# Shaping a minibinder against Cgi121

The surface covered by the binder was a mostly helical patch of Cgi121, a subunit of the KEOPS complex from Halobacteriales. One target helix offered hydrophobic side chains interspersed with acidic ones. It was flanked by a threonine-containing loop and by another helix bearing histidine and arginine.

Target sequence: MKTVTGRVTIDGDDDLQSFLDSLRRVGTDHDVLVQAFDARYIAGSAHLESALAHAKRSMERGENVADDLAVEVLCYAAGRRQIDRAMELGLGTGEQSVIVLIDGEREAAAAEGVAELVSAGSVAPSEERLTDFFGITRAERAATTGTLTDLVLERVALLDVEK

Starting 72-residue minibinder: MEEVKEFLKAFAKFKKSGAPMSLREFLKKMLKEEGEEEEFDIVDSSDPEDAVFKVGKGRLKSYAKAAEKLAA

Binder L8 and F11 rested against target L158, while binder K15 formed salt bridges with target E140 and E154. Each round made one or more swaps in the best design so far. Below, residues belong to the binder unless marked as the target's. All structures and outcomes were computed rather than measured, so real binding may differ.

## The acidic helix and its neighbours

Round 1 combined R24L and D47N. R24, in helix 2, had formed a salt bridge with target D150, while loop residue D47 lay near that same acid and touched target L153. Predicted affinity was lower, and both swaps were dropped. The variant could not be placed reliably on the target. Loss of the salt bridge was a plausible cause, although the swaps were not tested separately.

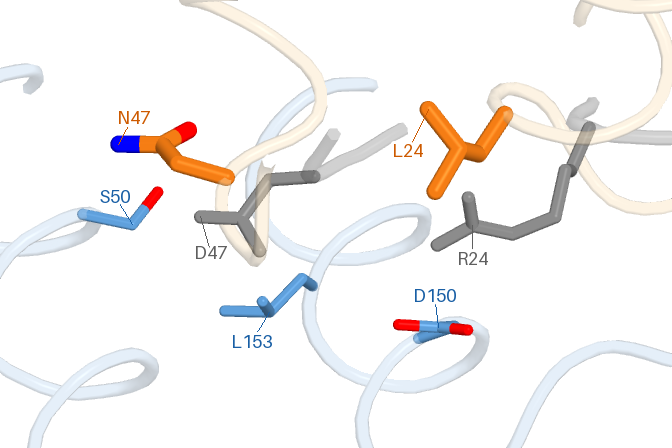
D47N and R24L beside target S50, D150 and L153, with old side chains in gray, new ones in orange and target residues in blue. These views use one predicted model apiece and draw its polar contacts as dashes; some don't hold up in repeat predictions, and the text doesn't count them.

Round 2 paired E25D with D47L. E25, in helix 2, had touched target T144 and hydrogen-bonded to target T145, while D47 lay against target L153. The pair was predicted to boost binding and was kept. D25 hydrogen-bonded to both threonines, S22 gained a bond to target T144, and L47 met target S50 and L153. The shorter acid may have fitted the threonine loop more closely, but neither swap could be credited alone.

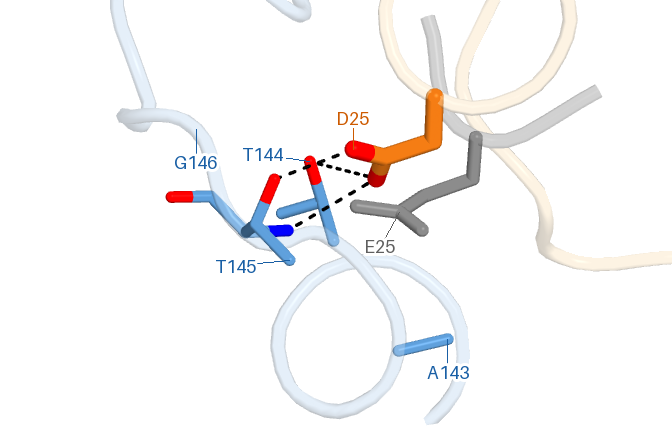
E25D beside target A143, T144, T145 and G146.

Round 3 introduced L23Y, P48L and E49H. L23, in helix 2, had held target E154 through packing and a backbone hydrogen bond. In helix 4, P48 had touched target L153, and E49 had hydrogen-bonded to target S50 and H54. The variant was far inferior by the score and was discarded. No dependable arrangement emerged, perhaps because the bulkier side chains crowded the interface.

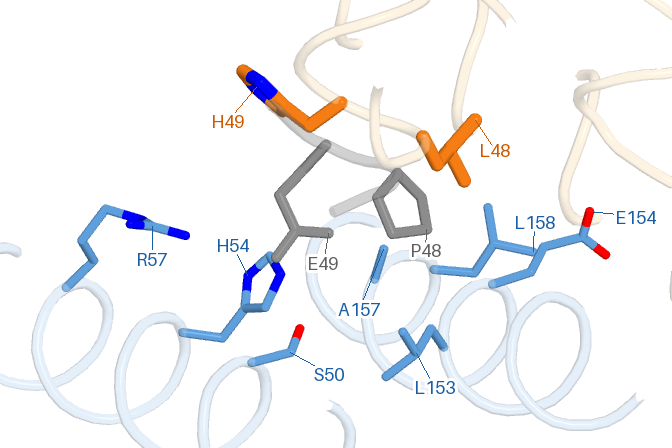
E49H and P48L among target residues including S50, H54, L153 and A157.

Round 4 made P20K and F53R. Loop residue P20 had rested on target A143, whereas F53, in helix 4, had no lasting target contact. The swaps were predicted to stabilize the complex and were carried forward. K20 lay against target A139 and E140, where a positive charge probably suited the acidic surroundings. R53 sat near the like charge of target R57, which offered no obvious benefit.

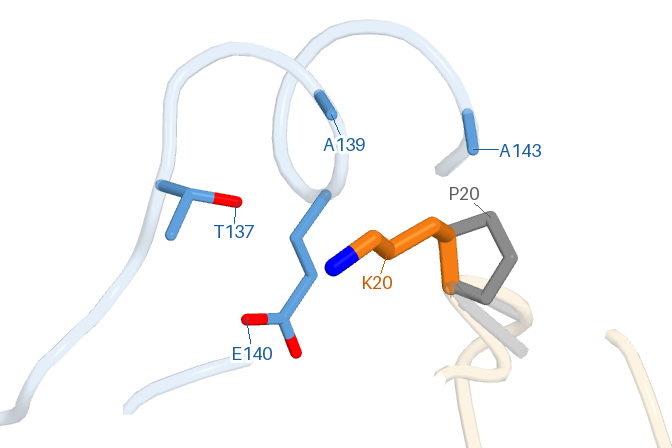
P20K beside target T137, A139, E140 and A143.

Round 5 tested L23K alone, replacing the leucine that lay on target E154. Predicted affinity was much lower, so leucine stayed. The binder's placement became uncertain. Although lysine might seem a natural partner for glutamate, the position apparently depended on leucine's branched, nonpolar shape.

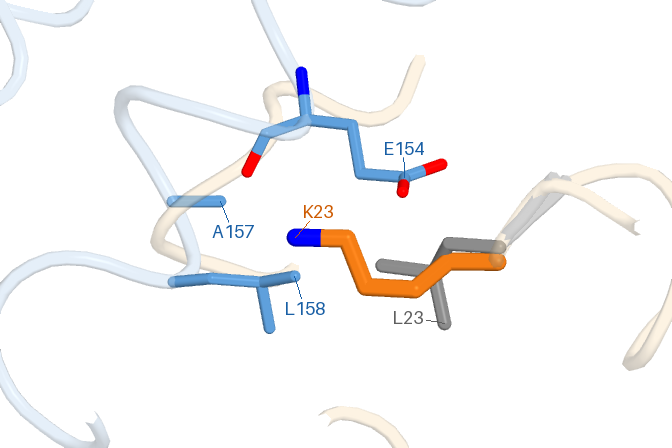
L23K laid onto the earlier design's pose, near target E154, A157 and L158.

Round 6 applied K20P to the lysine touching target A139 and E140. The reversal was predicted to diminish binding and was rejected. Proline returned to target A143 and gave up both of lysine's contacts. Because R53 remained in place, this comparison isolated a benefit from K20.

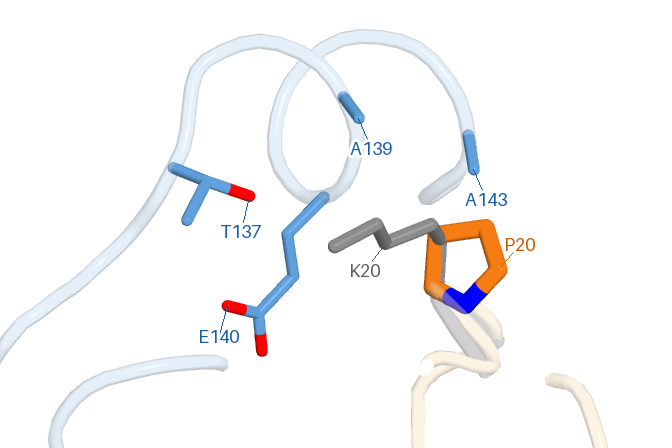
K20P beside target T137, A139, E140 and A143.

Round 7 brought L23T and N in place of R24 (R24N) to the neighbours that had engaged target E154 and D150, respectively. The pair was predicted to destabilize the complex greatly and was set aside. No trustworthy contacts could be assigned. The smaller polar residues removed both nonpolar bulk and a positive charge, and either loss could have mattered.

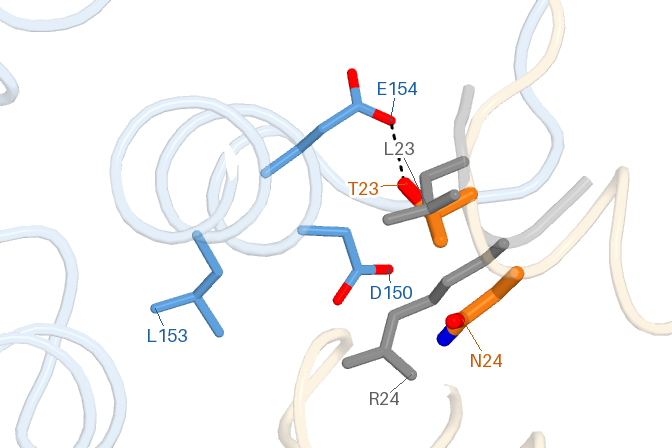
L23T and R24N near target D150, L153 and E154.

## The polar flanks

Round 8 reversed a charge with E49K. The glutamate had hydrogen-bonded to target S50 and H54 and touched target A157. The result was far inferior by the score, and E49 was retained. K49 found no steady partner, the binder shifted, and L47 lost its hold on target S50 and L153. Lysine cannot accept hydrogen bonds through its charged side chain, and target R57 may also have repelled it.

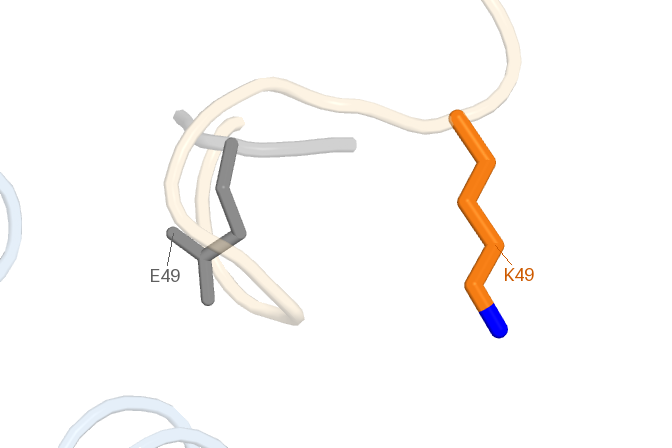
E49K with the old binder laid onto the new pose and no target residue close enough to be drawn.

Round 9 tried D25H at the aspartate bonded to the side chain and backbone of target T145. Predicted affinity was lower, so the swap was not kept. Histidine only grazed target A143 and T144, suggesting that its ring could not replace a compact carboxylate against this loop.

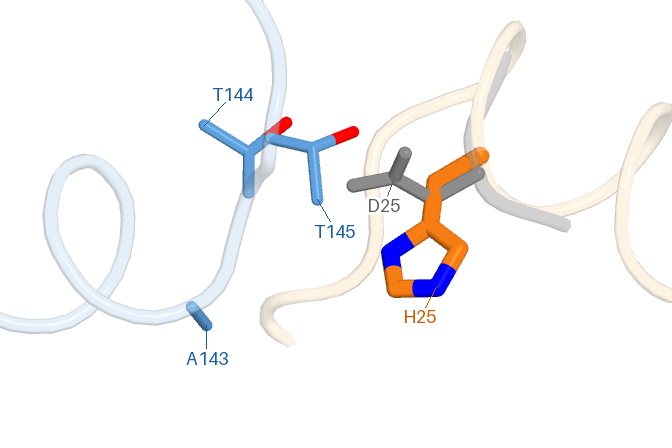
D25H beside target A143, T144 and T145.

Round 10 combined R24P and D25G, replacing the partners of target D150 and T145. These swaps were predicted to diminish binding sharply and were abandoned. The model settled on no reliable complex. Both polar side chains were gone, and proline and glycine may also have unsettled helix 2.

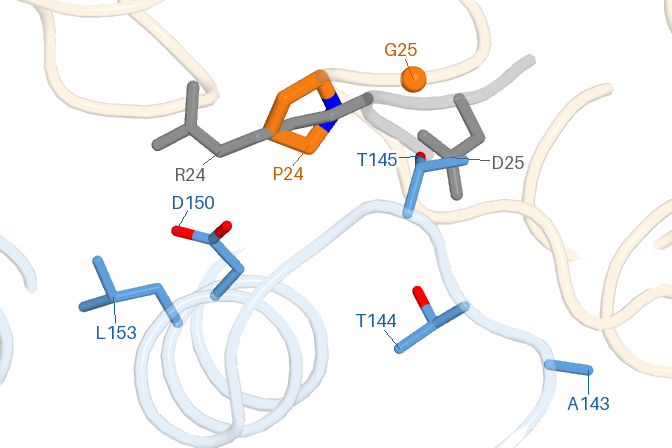
D25G and R24P near target A143, T144, T145, D150 and L153.

## The hydrophobic ridge and its edges

Round 11 made K9R, R24E and P48L. K9, in helix 1, had touched target V161, R24 had paired with target D150, and P48 had met target L153. Predicted affinity was far lower, leaving the best design so far unchanged. The binding geometry was unresolved. Repulsion between E24 and target D150 was a reasonable suspect, though the other swaps could have contributed.

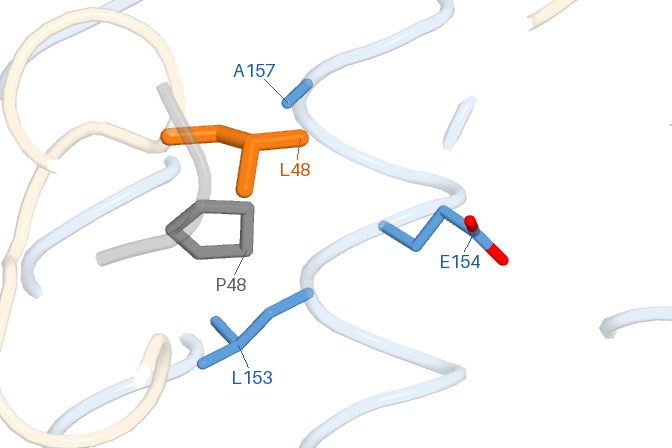
P48L beside target L153, E154 and A157.

Round 12 brought together K5R, K9E and R24K. K5, in helix 1, had brushed target E63 and V161, K9 had leaned on that valine, and R24 had bridged to target D150. The variant was superior by the score and became the best design so far. R5 hydrogen-bonded to the backbone of target D160, both R5 and E9 contacted target V161, and K24 preserved the salt bridge. Arginine's new bond may have helped, but its share was not isolated.

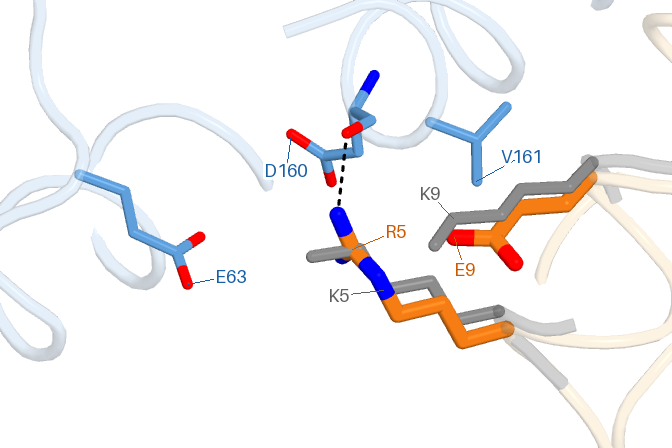
K5R and K9E near target E63, D160 and V161.

Round 13 tested L8F, E9G and K20E. L8, in helix 1, had nestled against target L158 and V161, E9 against target V161, and K20 against target A139 and E140. The set was predicted to destabilize the complex severely and was dropped. F8 met target A157 and V161, and neither it nor F11 retained contact with target L158. G9 scarcely reached target V161, while E20 kept lysine's neighbours. Altered packing, a more flexible helix and an acid beside target E140 were all possible costs.

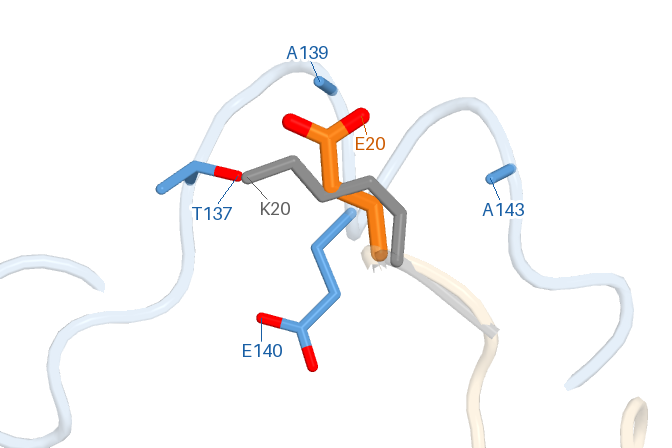
K20E beside target T137, A139, E140 and A143.

Round 14 applied L47D to the loop leucine resting on target S50 and L153. This return to the starting residue was predicted to boost binding and was kept. D47 still touched target L153, despite sitting near the like charge of target D150. P48 gained contact with that acid, and E49 traded its bond to target S50 and packing against target H54 for a salt bridge with target R57. The benefit may therefore have been indirect. It also hinted that E25D had been the helpful swap in round 2.

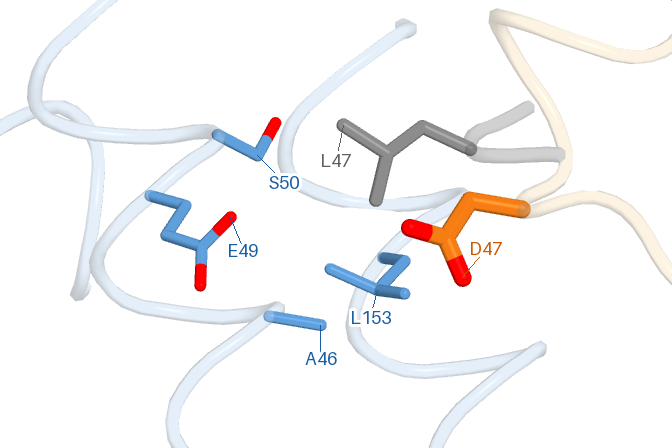
L47D near target A46, E49, S50 and L153.

Round 15 combined L8K, E9K and D47T. L8 had contacted target L158 and V161, E9 the same valine, and D47 target L153. The variant was far inferior by the score and was not pursued. Its position on the target was in doubt, possibly because K8 put a charge into a hydrophobic contact, although that swap was not tested alone.

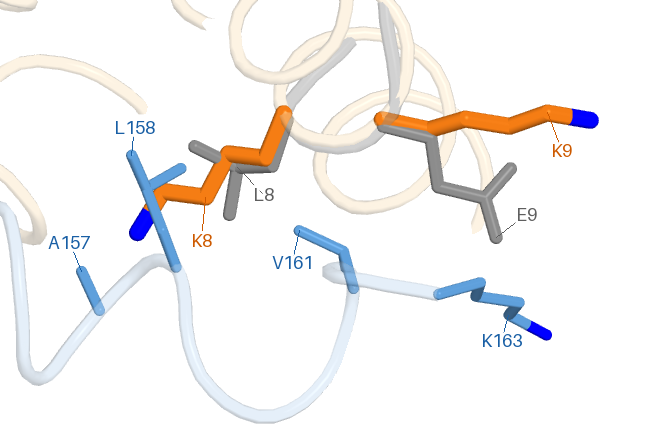
L8K and E9K laid onto the earlier design's pose, near target A157, L158, V161 and K163.

## The target's tail and the adjoining helix

Round 16 made K16I in helix 1, where lysine had lain along target E162 and hydrogen-bonded to the backbone of target K163. Predicted affinity was much lower, and K16 stayed. Isoleucine made no persistent contact. R5 also lost its backbone bond, K20 its contact with target E140, and E49 its salt bridge. The long, hydrogen-bonding lysine probably helped to seat the wider interface.

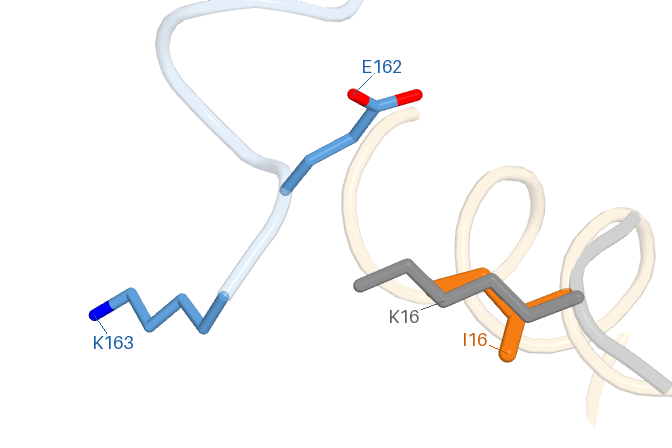
K16I beside target E162 and K163.

Round 17 paired L23K with P48L. L23 had engaged target E154, and P48 had fitted against target D150, L153 and E154. The pair was predicted to diminish binding greatly and was rejected. No credible binding mode appeared. L23K had been very costly alone in round 5, so the result said little about P48L.

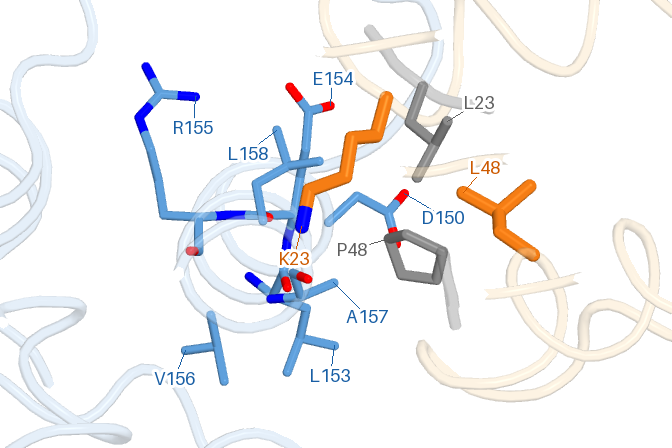
P48L and L23K laid onto the earlier design's pose, near target residues including D150, L153, E154 and L158.

Round 18 introduced R5H and F11Q in helix 1. R5 had bonded to the backbone of target D160 and touched target V161, while F11 covered target L158. The swaps were predicted to destabilize the complex substantially, and neither was kept. The new contacts could not be trusted. Histidine's shorter reach or glutamine's polarity at a hydrophobic site could have explained the loss.

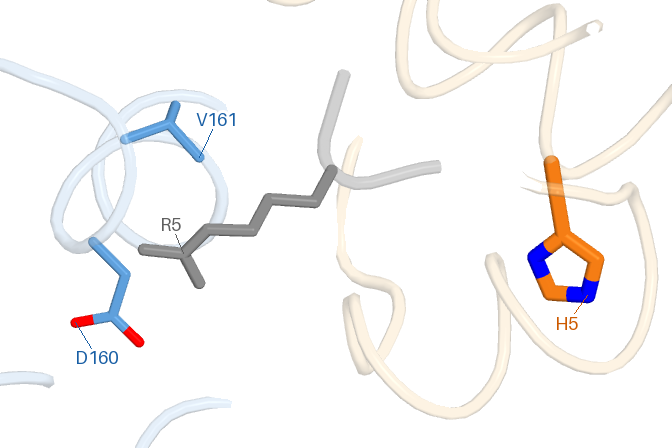
R5H laid onto the earlier design's pose, near target D160 and V161.

## The whole interface

The overall best design came from round 14 and carried K5R, K9E, P20K, R24K, E25D and F53R. It was far superior to the start by the score, and its interface was predicted with confidence.

Final sequence: MEEVREFLEAFAKFKKSGAKMSLKDFLKKMLKEEGEEEEFDIVDSSDPEDAVRKVGKGRLKSYAKAAEKLAA

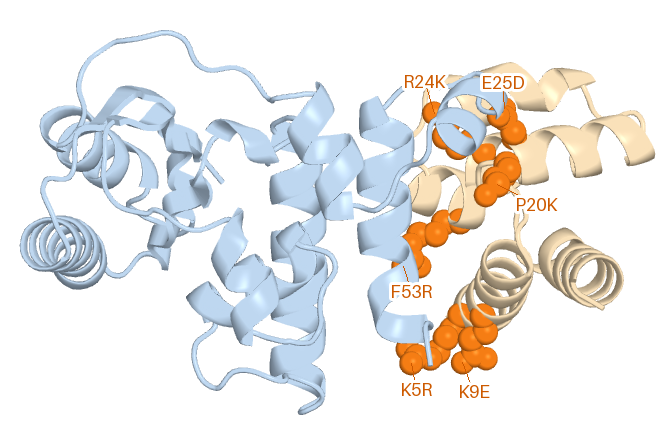
The final complex, with the target in pale blue, the binder in pale orange and side chains that differ from the start as orange spheres.

The predictions favored nonpolar packing surrounded by well-placed charges. L8 and F11 covered the patch around target L158, and L23 lay against target E154. Lysines at 15, 20 and 24 faced the target's acids, while R5 and K16 reached backbone groups near its end. Acids suited the flanks, with D25 at target T144 and T145, and E49 at target H54 and R57.

Single swaps gave the clearest support to K16, K20, L23, D25, E49 and D47, which was preferred to leucine despite a nearby like charge. Support for R5, L8, F11, P48 and a positive charge at 24 came only from combined swaps. The predictions argued against lysine at 23 or 49, isoleucine at 16, proline at 20 and histidine at 25, and more tentatively against disturbing the hydrophobic face of helix 1 or giving up the salt bridge to target D150.